Tuning a minibinder against lipopolysaccharide heptosyltransferase II

The target is lipopolysaccharide heptosyltransferase II from Oceanospirillum.

Target sequence: MNILLISDAHPEGLFNIQCLMQRLVQKYKECHICLMAPQAIHSLARRLEHLDELLVLPDMTMPLKYFWIAGRQLETWQFDQAIILTHNWKPALIPWMAGVSRRTGYLGRLRLITVNDARWLNRKNVPCETTQYVALADDHGEAVQEFSQPRLIADKTNAQALIKEHYLESERPVAVFCPGGAARQNQKWPASQWAQLAIELIDQGWTIRLIAPQADRAFCEQICASLDREQQMEIANLAGRLAWEDMVDLIASGRVTVTLNNIFASIVQALRQPLVVLSGANEFQPADKDTSEQRSVSSNRSCQPCDQAECQRIRNRTITVPCMEELSVDRVRSSILSMVPVQEVD

Starting binder: MTRILSDIEFNPDGSVDANIGVYNPEDDDEVEEIVDYIKRDLVESMAFFFLSPDSDGILIFLRIRVFPQKRGEPPVFIREYNFELFVN

The predicted pose of the binder on its target:
């Protein structure tokens, strides 16, 4: 089977697409999967298990001819099926013009001609995005009761190259901190608490790597600045220095990763790596029973989980919220050490 | 939640066939909602992709057939709708 997936997803949507890929390779013994997606998510997409080819989806603002040309260029690829995960009509032109005979997708405006293997979503009971995607793999529209959690595959060779490039060689066990990726104050853990956690782990023989997007570089610099000069030798600020695929590979090389409840938690979970999630407004759900070393730590306030986009109890002078401010370093450290004990070396 | 397989065929004589598999064929409201959606989207799609400004319009003969979706069974059509749709 030669299958084209088309998506305009956010980076987090890649995990739902991966669940669909798992279903497709279970259904077909020999399955070649090509993903057409926006350029901006290609770096993370390169680490999806079961992805064979990655193509650029034209921007939705581009003239119609770009979607037409993309389809004509794919004609020679001889796809057996296209699964259109977007609801916009323009992407569906691509497999139509490519001559793909089976074009699967949910019904949407202007899609009845371009999508010939259509599915209907009952407005009264709309399932989650993962269930919607995985159901598109079923020829008869049968409800999927169970699906495996998403998987990413790290590149160990690239991880070693990055370790050398960034001077990260160490005999100490590595704790990865992902303090960034939070768009909202109700997810952030204060820089002082990240710094104190780093200090305590360094004192116990660990080395720390801060991994975060460019937008969080100043926050990570603030964390590092709280450490003394000797402690700073055991913390590396990689914020804003890594592509997403490089972040995946370095996270996978660590002994344990401490994250907020965001895309970084999803990455570590998909890597099946030891994970401590700092939970505030939203509850973290472990991947499945195969992932015994994944934990959520919270301050256990009566308002948790509130599932609110903004906290009603914003405190003076900080952008952090009580449920995160009250999450003690001791609770987080204890969770790390109980899960991944430090090996004693004489 | 009810899943529907829609197989849309454009015939040489200019007619269109749509086959709809439903899990609850006795739910008249759901079936009617789907039929109305197909009619509306077909007219809109034909107008958008094929109607020229100089055209007098497009006449479409649409047949919609409904079958109970049952695992491992071939379609047995239990209901049929026939429409004459004018696209302008």
């Amino acid at each position: 089977m030669n299958i084209l997936l088309i998506s305009d997803a956010h980076p987090e949507g890649l995990f739902n697409i991966q669940c669909l890929m798992q279903r497709l390779v279970q259904k077909y013994k020999e399955c070649h999967i090509c993903l057409m997606a926006p350029q901006a998510i290609h770096s993370l997409a390169r680490r999806l298990e079961h992805l064979d080819e990655l193509l650029v989806l034209p921007d939705m603002t581009m003239p119609l001819k770009y979607f037409w040309i993309a389809g004509r260029q794919l004609e020679t690829w001889q796809f057996d099926q296209a699964i259109i995960l977007t609801h916009n009509w323009k992407p569906a032109l691509i497999p139509w013009m490519a001559g793909v005979s089976r074009r699967t997708g949910y019904l949407g405006r202007l899609r009845l001609i371009t999508v010939n293997d259509a599915r209907w979503l009952n407005r009264k009971n709309v399932p989650c995005e993962t269930t919607q995607y995985v159901a598109l793999a079923d020829d008869h529209g049968e409800a999927v009761q169970e699906f495996s959690q998403p998987r990413l595959i790290a590149d160990k060779t690239n991880a070693q190259a990055l370790i050398k490039e960034h001077y990260l060689e160490s005999e100490r066990p590595v704790a990865v901190f992902c303090p960034g990726g939070a768009a909202r104050q109700n997810q952030k853990w204060p820089a002082s608490q990240w710094a104190q956690l780093a200090i305590e782990l360094i004192d116990q023989g660990w080395t720390i790597r801060l991994i975060a997007p460019q937008a969080d570089r100043a926050f990570c610099e603030q964390i590092c600045a709280s450490l003394d000069r000797e402690q700073q030798m055991e913390i590396a600020n990689l914020a804003g220095r890594l592509a997403w695929e490089d972040m995946v590979d370095l996270i996978a090389s660590g002994r344990v990763t401490v994250t907020l409840n965001n895309i970084f938690a999803s990455i570590v979970q998909a890597l099946r790596q030891p994970l401590v999630v700092l939970s505030g407004a939203n509850e973290f759900q472990p991947a499945d029973k195969d992932t015994s070393e994944q934990r959520s730590v919270s301050s256990n306030r009566s308002c948790q989980p509130c599932d609110q986009a903004e906290c009603q109890r914003i405190r003076n002078r900080t952008i952090t919220v009580p449920c995160m401010e009250e999450l003690s370093v001791d609770r987080v450290r204890s969770s790390i050490l109980s899960m991944v004990p430090v090996q004693e070396v004489d | 939640m009810t899943r529907i397989l829609s197989d849309i065929e454009f015939n040489p004589d200019g007619s269109v066939d749509a086959n709809i598999g439903v899990y609850n064929p006795e739910d008249d409201d759901e079936v009617e909602e789907i039929v109305d959606y197909i009619k509306r989207d077909l007219v809109e799609s034909m107008a958008f992709f094929f109607l020229s400004p100089d055209s007098d319009g497009i006449l479409i003969f649409l047949r919609i057939r409904v079958f109970p979706q049952k695992r491992g069974e071939p379609p047995v059509f239990i209901r049929e709708y026939n429409f004459e749709l004018f696209v302008n």

All structures and binding effects described here are computed predictions, not measurements.

The first design, L42F+F48R, is predicted to bind worse than the parent sequence, meaning the best binder so far, here the starting one. Both swaps lie in the binder's first helix. F42 meets target L112 as leucine did, but R48 gives up the phenylalanine's packing against target W89 and L110 and brings a positive charge near target R109. Either swap could be responsible, and neither is kept.

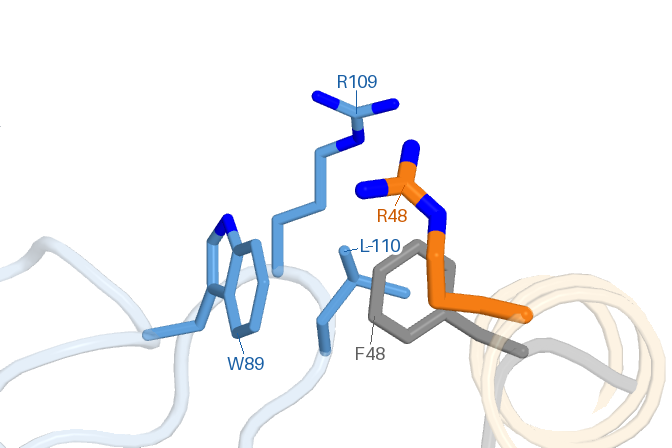
F48R beside target W89, R109 and L110, with the old side chain gray, the new one orange and target residues blue. Throughout, dashed lines are the polar contacts of just the one model drawn; the text goes by what most predictions agree on, which may be fewer bonds.

With Y23D+R71K, predicted affinity hardly moves, so the parent sequence stays. In the binder's second strand, Y23 hydrogen-bonds to the backbone of target H140 and rests against target E142, which also forms a salt bridge with binder loop residue R71. Neither replacement holds a lasting contact, suggesting that these interactions contribute little.

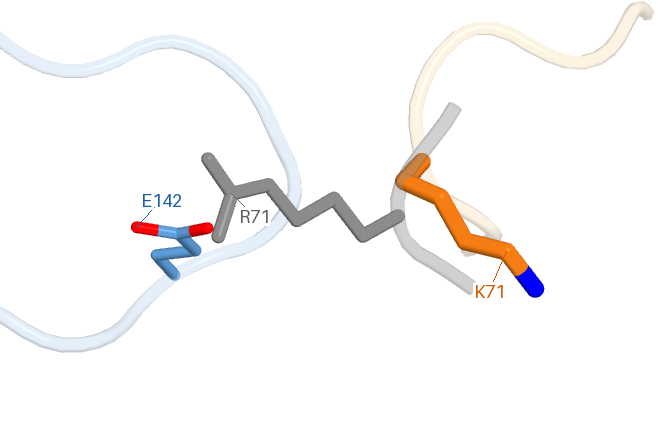
R71K with target E142.

F10M+I38K+L42Y is predicted to be strongly deleterious. In the parent sequence, F10 on the first strand lies against target I113, while helix residues I38 and L42 respectively graze and contact target L112. The variant cannot be placed reliably, so its contacts are unknown. A charge or a bulky, partly polar ring may suit this hydrophobic patch poorly.

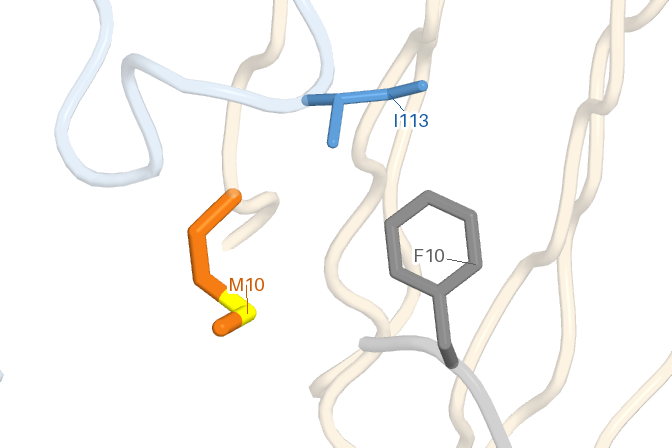
F10M near target I113, with the variant overlaid on the parent sequence's pose.

E33K+F48R is predicted to be neutral and is not carried forward. Reversing the charge at binder helix position 33 removes a salt bridge to target R123 and packing against target W120. Binder R48 again sits near target R109, though it now reaches target L110. Since arginine is tolerated here, L42F becomes the likelier cause of the first design's decline, although it is not isolated.

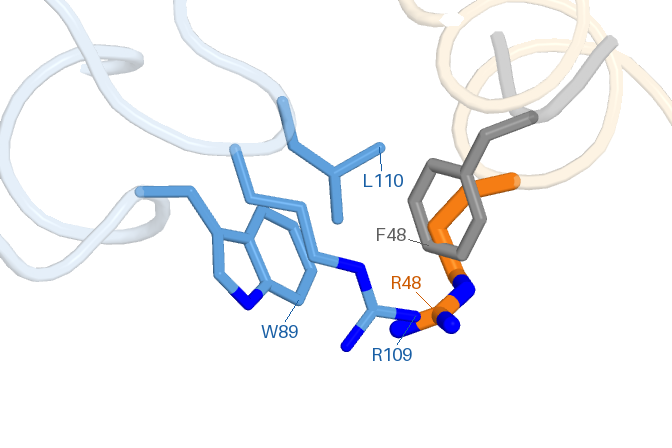
F48R among target W89, R109 and L110.

F10Q+V35I+D41E leaves the modelled interaction about as strong as before, and the parent sequence stands. Binder Q10 loses the contact with target I113, and helix position 35 engages the target with neither side chain. Binder D41 accepts hydrogen bonds from the backbone of target L110 and L112; the longer glutamate keeps the L110 bond and leans on target R109. Small gains and losses elsewhere may cancel.

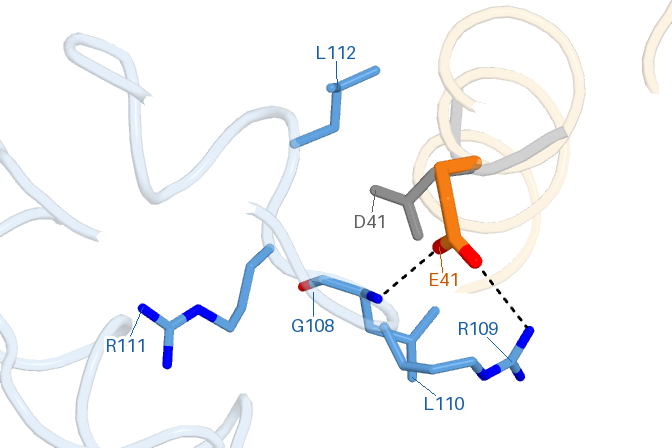
D41E alongside target residues G108 to L112.

For M46L+F49Y+S52D, predicted affinity rises. On the binder's helix, L46 settles against target I113, which methionine only brushed. Binder F49 contacts target W89 and L93, whereas Y49 contacts target L93, W96 and L110 and hydrogen-bonds to the L110 backbone. Tyrosine plausibly suits this site by offering a ring to nonpolar side chains and a hydroxyl to the main chain. Binder loop position 52 makes no stable contact before or after. The credit cannot be divided, and all three swaps enter the parent sequence.

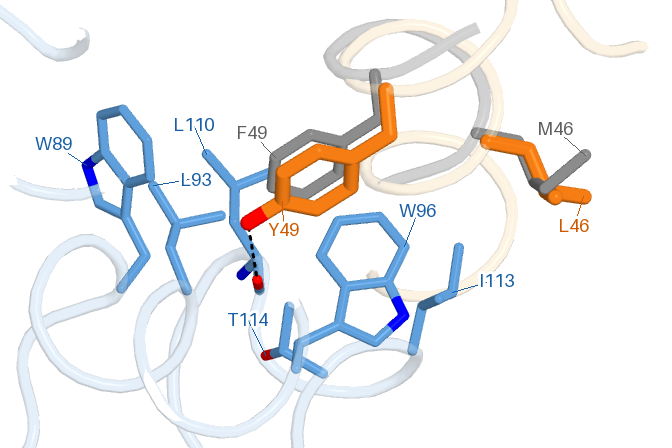
F49Y and M46L with target W89, L93, W96, L110 and I113.

The predicted effect of M1R+I34V is negative. At the binder's N-terminus, M1 rests on target A143, while arginine merely skims target E142. In the helix, V34 still meets target W120, with one carbon fewer than isoleucine. Reduced hydrophobic packing at either site could account for the decline.

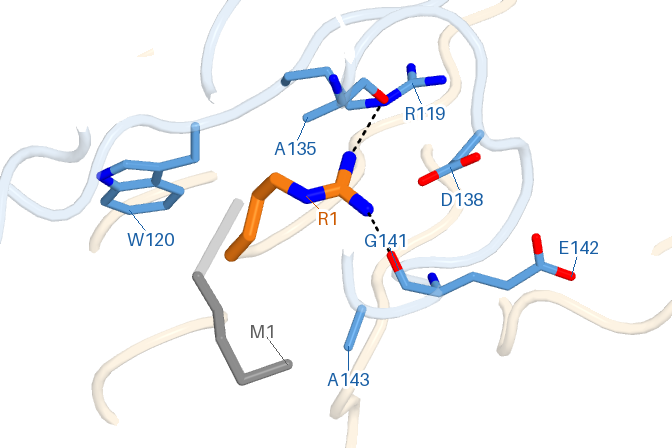
M1R near target A135, G141, E142 and A143.

R3H+D27E+I38S is predicted to bind far worse. In the parent sequence, strand residue R3 lies against target W120 and pairs with its backbone, loop residue D27 forms a salt bridge with target K124, and I38 grazes target L112. No dependable binding arrangement emerges for the variant. This echoes the design containing I38K, hinting that binder position 38 needs a nonpolar side chain, though other swaps accompany both.

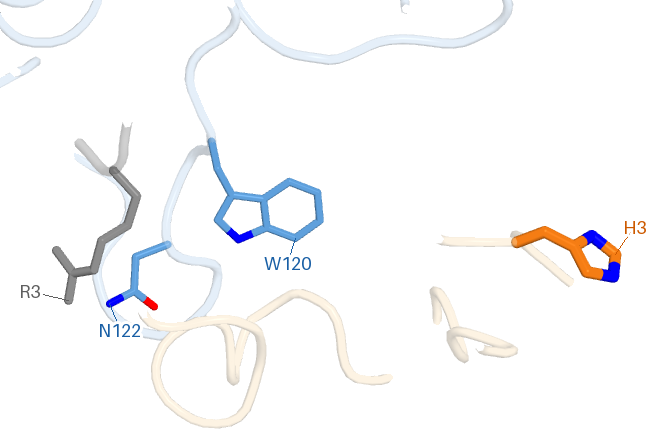
R3H by target W120 and N122, with the variant superimposed on the parent sequence's pose.

With D27Q+Y49I, the modelled interaction gets much weaker. Uncharged binder Q27 loses the salt bridge to target K124. Binder I49 only brushes target I113, giving up tyrosine's contacts with target L93, W96 and L110 and its hydrogen bond. A short, branched side chain probably cannot span this site as a ring does, though the lost charge may also matter.

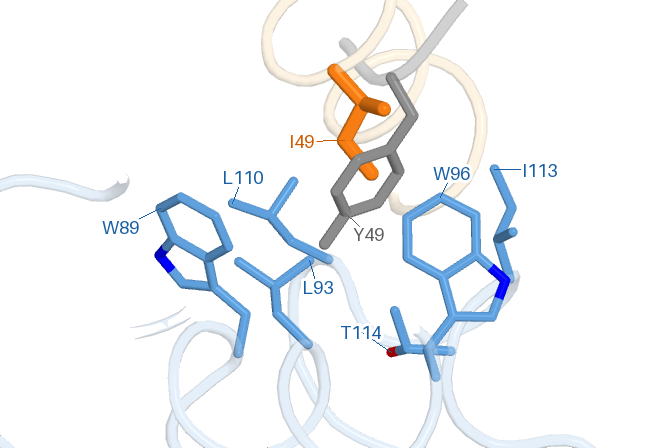
Y49I among target W89, L93, W96, L110 and I113.

Predicted affinity falls with T2V+D29E+D41E. In the binder's N-terminal loop, valine adds nonpolar contact with target A135 and A143 but loses threonine's hydrogen bond to target Y106. On the helix, E29 loses a marginal contact with target K124, and E41 still touches target L112 but no longer bonds to that loop's backbone. D41E was tolerated earlier, when it retained a backbone bond, so its cost may depend on context, or the other swaps may be responsible.

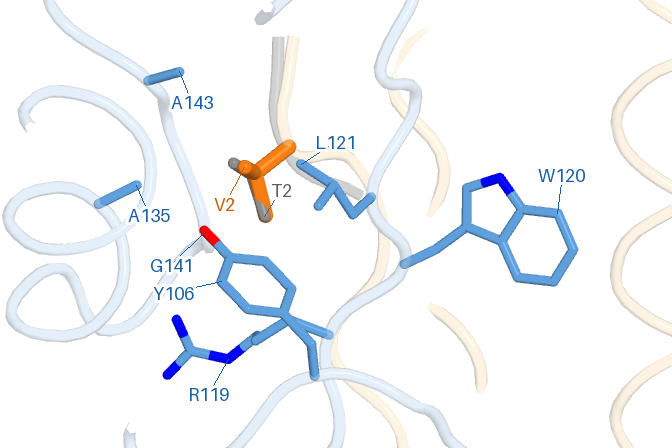
T2V with target Y106, R119, A135, G141 and A143.

I38V+L62I is predicted to bind far better, and becomes the parent sequence. Although smaller, binder V38 sits against target L112, which isoleucine hardly reached. Position 62, in the binder's third strand, makes no sustained target contact in either form. Binder M1 meanwhile moves from target A143 to target R119 and A135 and pairs with the backbone of target G141. Subtle repacking within the binder may let it seat more closely, but the contacts do not fully explain so large a gain.

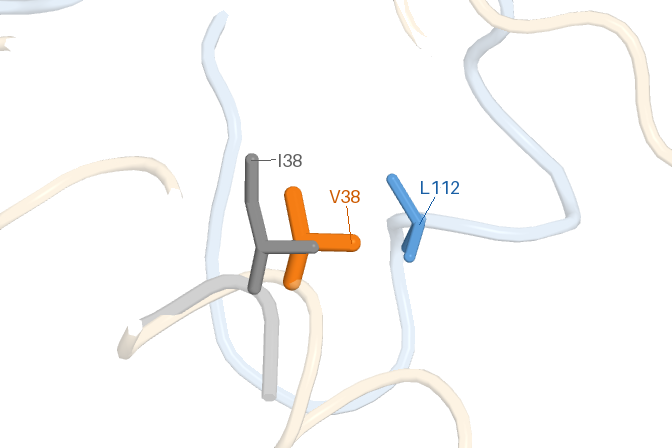
I38V beside target L112.

V43A+R71P is predicted to be beneficial, and both swaps are kept. Binder helix position 43 has no persistent target contact, and loop position 71 hydrogen-bonds to target H140 both before and after, with proline using its backbone. The contacts explain little here. Proline restricts backbone motion and might steady the loop, but the alanine could matter as much.

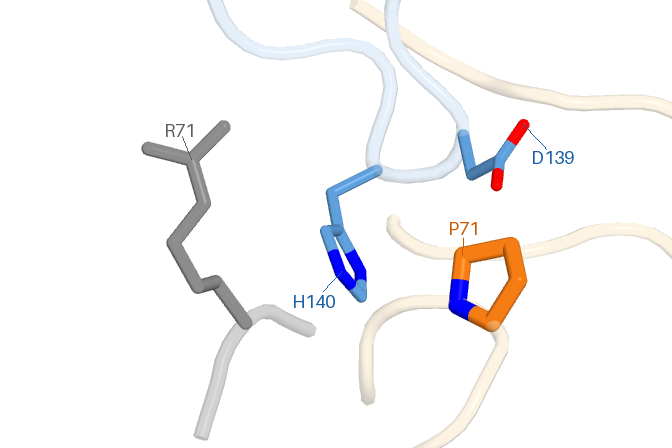
R71P near target D139 and H140, with the previous binder overlaid on the new pose.

For I4E+E30L+L42F, predicted affinity falls sharply. In the parent sequence, strand residue I4 nestles against target L107 and W120 and pairs with the backbone of target A118. On the binder's helix, E30 contacts target W120 and hydrogen-bonds to target N122, while L42 covers target L112 and I113. The variant's placement is too uncertain to read contacts from. A charge at a hydrophobic site, a lost hydrogen-bonding group and another ring at position 42 are all plausible causes.

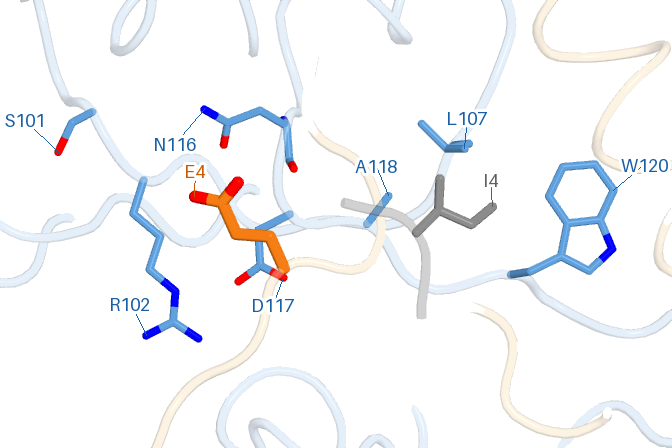
I4E near target L107, A118 and W120, with the variant set onto the parent sequence's pose.

S6A+I20V has a strongly negative predicted effect. In the binder's first strand, position 6 changes its backbone partner from target N116 to A118; in the second, V20 loses a faint contact with target L112. The whole binder shifts, and its M1 lets go of target Y106 and R119 and the G141 backbone. Even conservative swaps can apparently disturb strand alignment, though which one does so is unresolved.

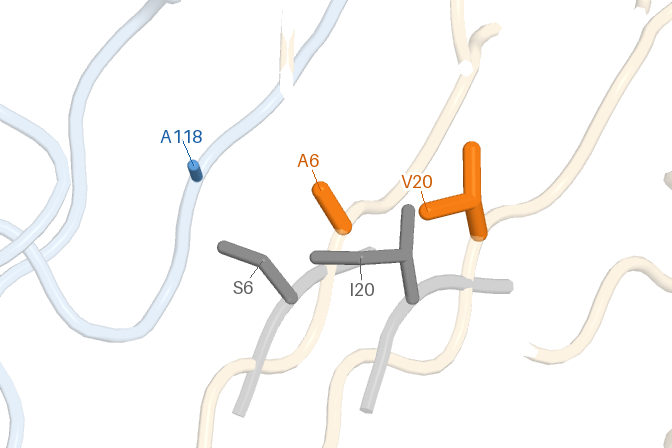
S6A and I20V with target A118, the parent binder superimposed on the new pose.

D29Y+L42I is predicted to bind about as well as the parent sequence and is not adopted. Binder Y29 trades a salt bridge with target K124 for a glancing contact, and binder I42 just reaches target L112, where leucine covered both L112 and I113. That salt bridge seems dispensable, and position 42 appears to accept another aliphatic residue more readily than a ring.

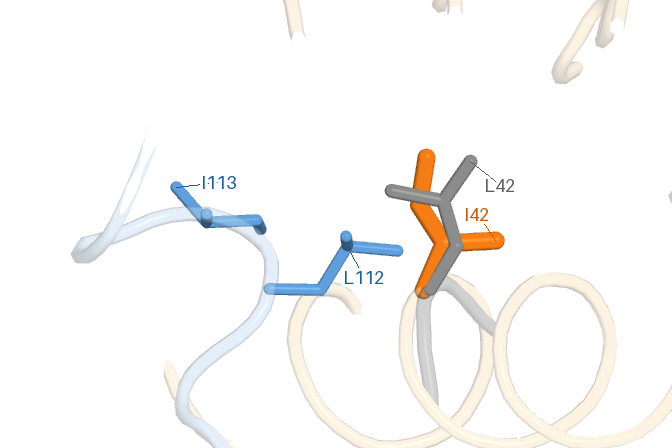
L42I beside target L112 and I113.

The best design overall carries I38V+V43A+M46L+F49Y+S52D+L62I+R71P and is predicted to bind far better than the start, with a confidently modelled interface.

Final binder: MTRILSDIEFNPDGSVDANIGVYNPEDDDEVEEIVDYVKRDLAESLAFYFLDPDSDGILIFIRIRVFPQKPGEPPVFIREYNFELFVN

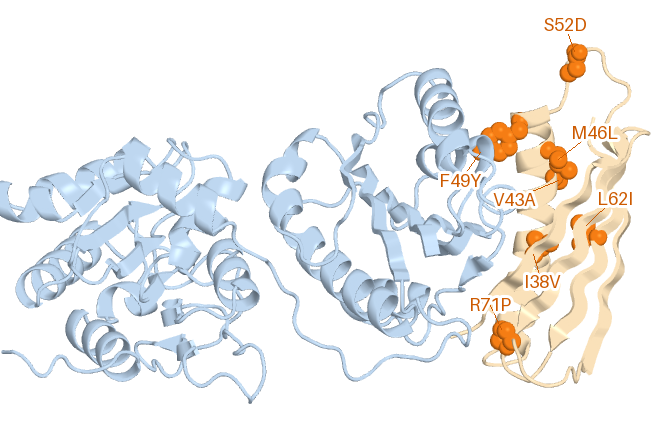
The final complex, with the target pale blue, the binder pale orange and side chains that differ from the start as orange spheres.

The predictions favor a binder helix that presents a largely hydrophobic face to the target loop from L107 to I113. Aliphatic side chains suit binder positions 38, 42 and 46, against target L112 and I113. Aromatic residues at binder positions 48 to 50 cover target W89, L93 and W96, with tyrosine at 49 also bonding to the loop's backbone, as binder Y37 and D41 do.

Alongside the helix, the favored binder pairs its N-terminal backbone with target N116, A118 and W120. Its nonpolar I4 and I34 meet target W120, and its M1 lies against target Y106, R119 and A135. Several peripheral salt bridges appear less important.

The predictions argue against charged or polar residues at binder positions 4 and 38, rings at 42, loss of the ring at 49, and swaps that displace the first strand. Because every design combines swaps, these preferences remain inferences about individual positions.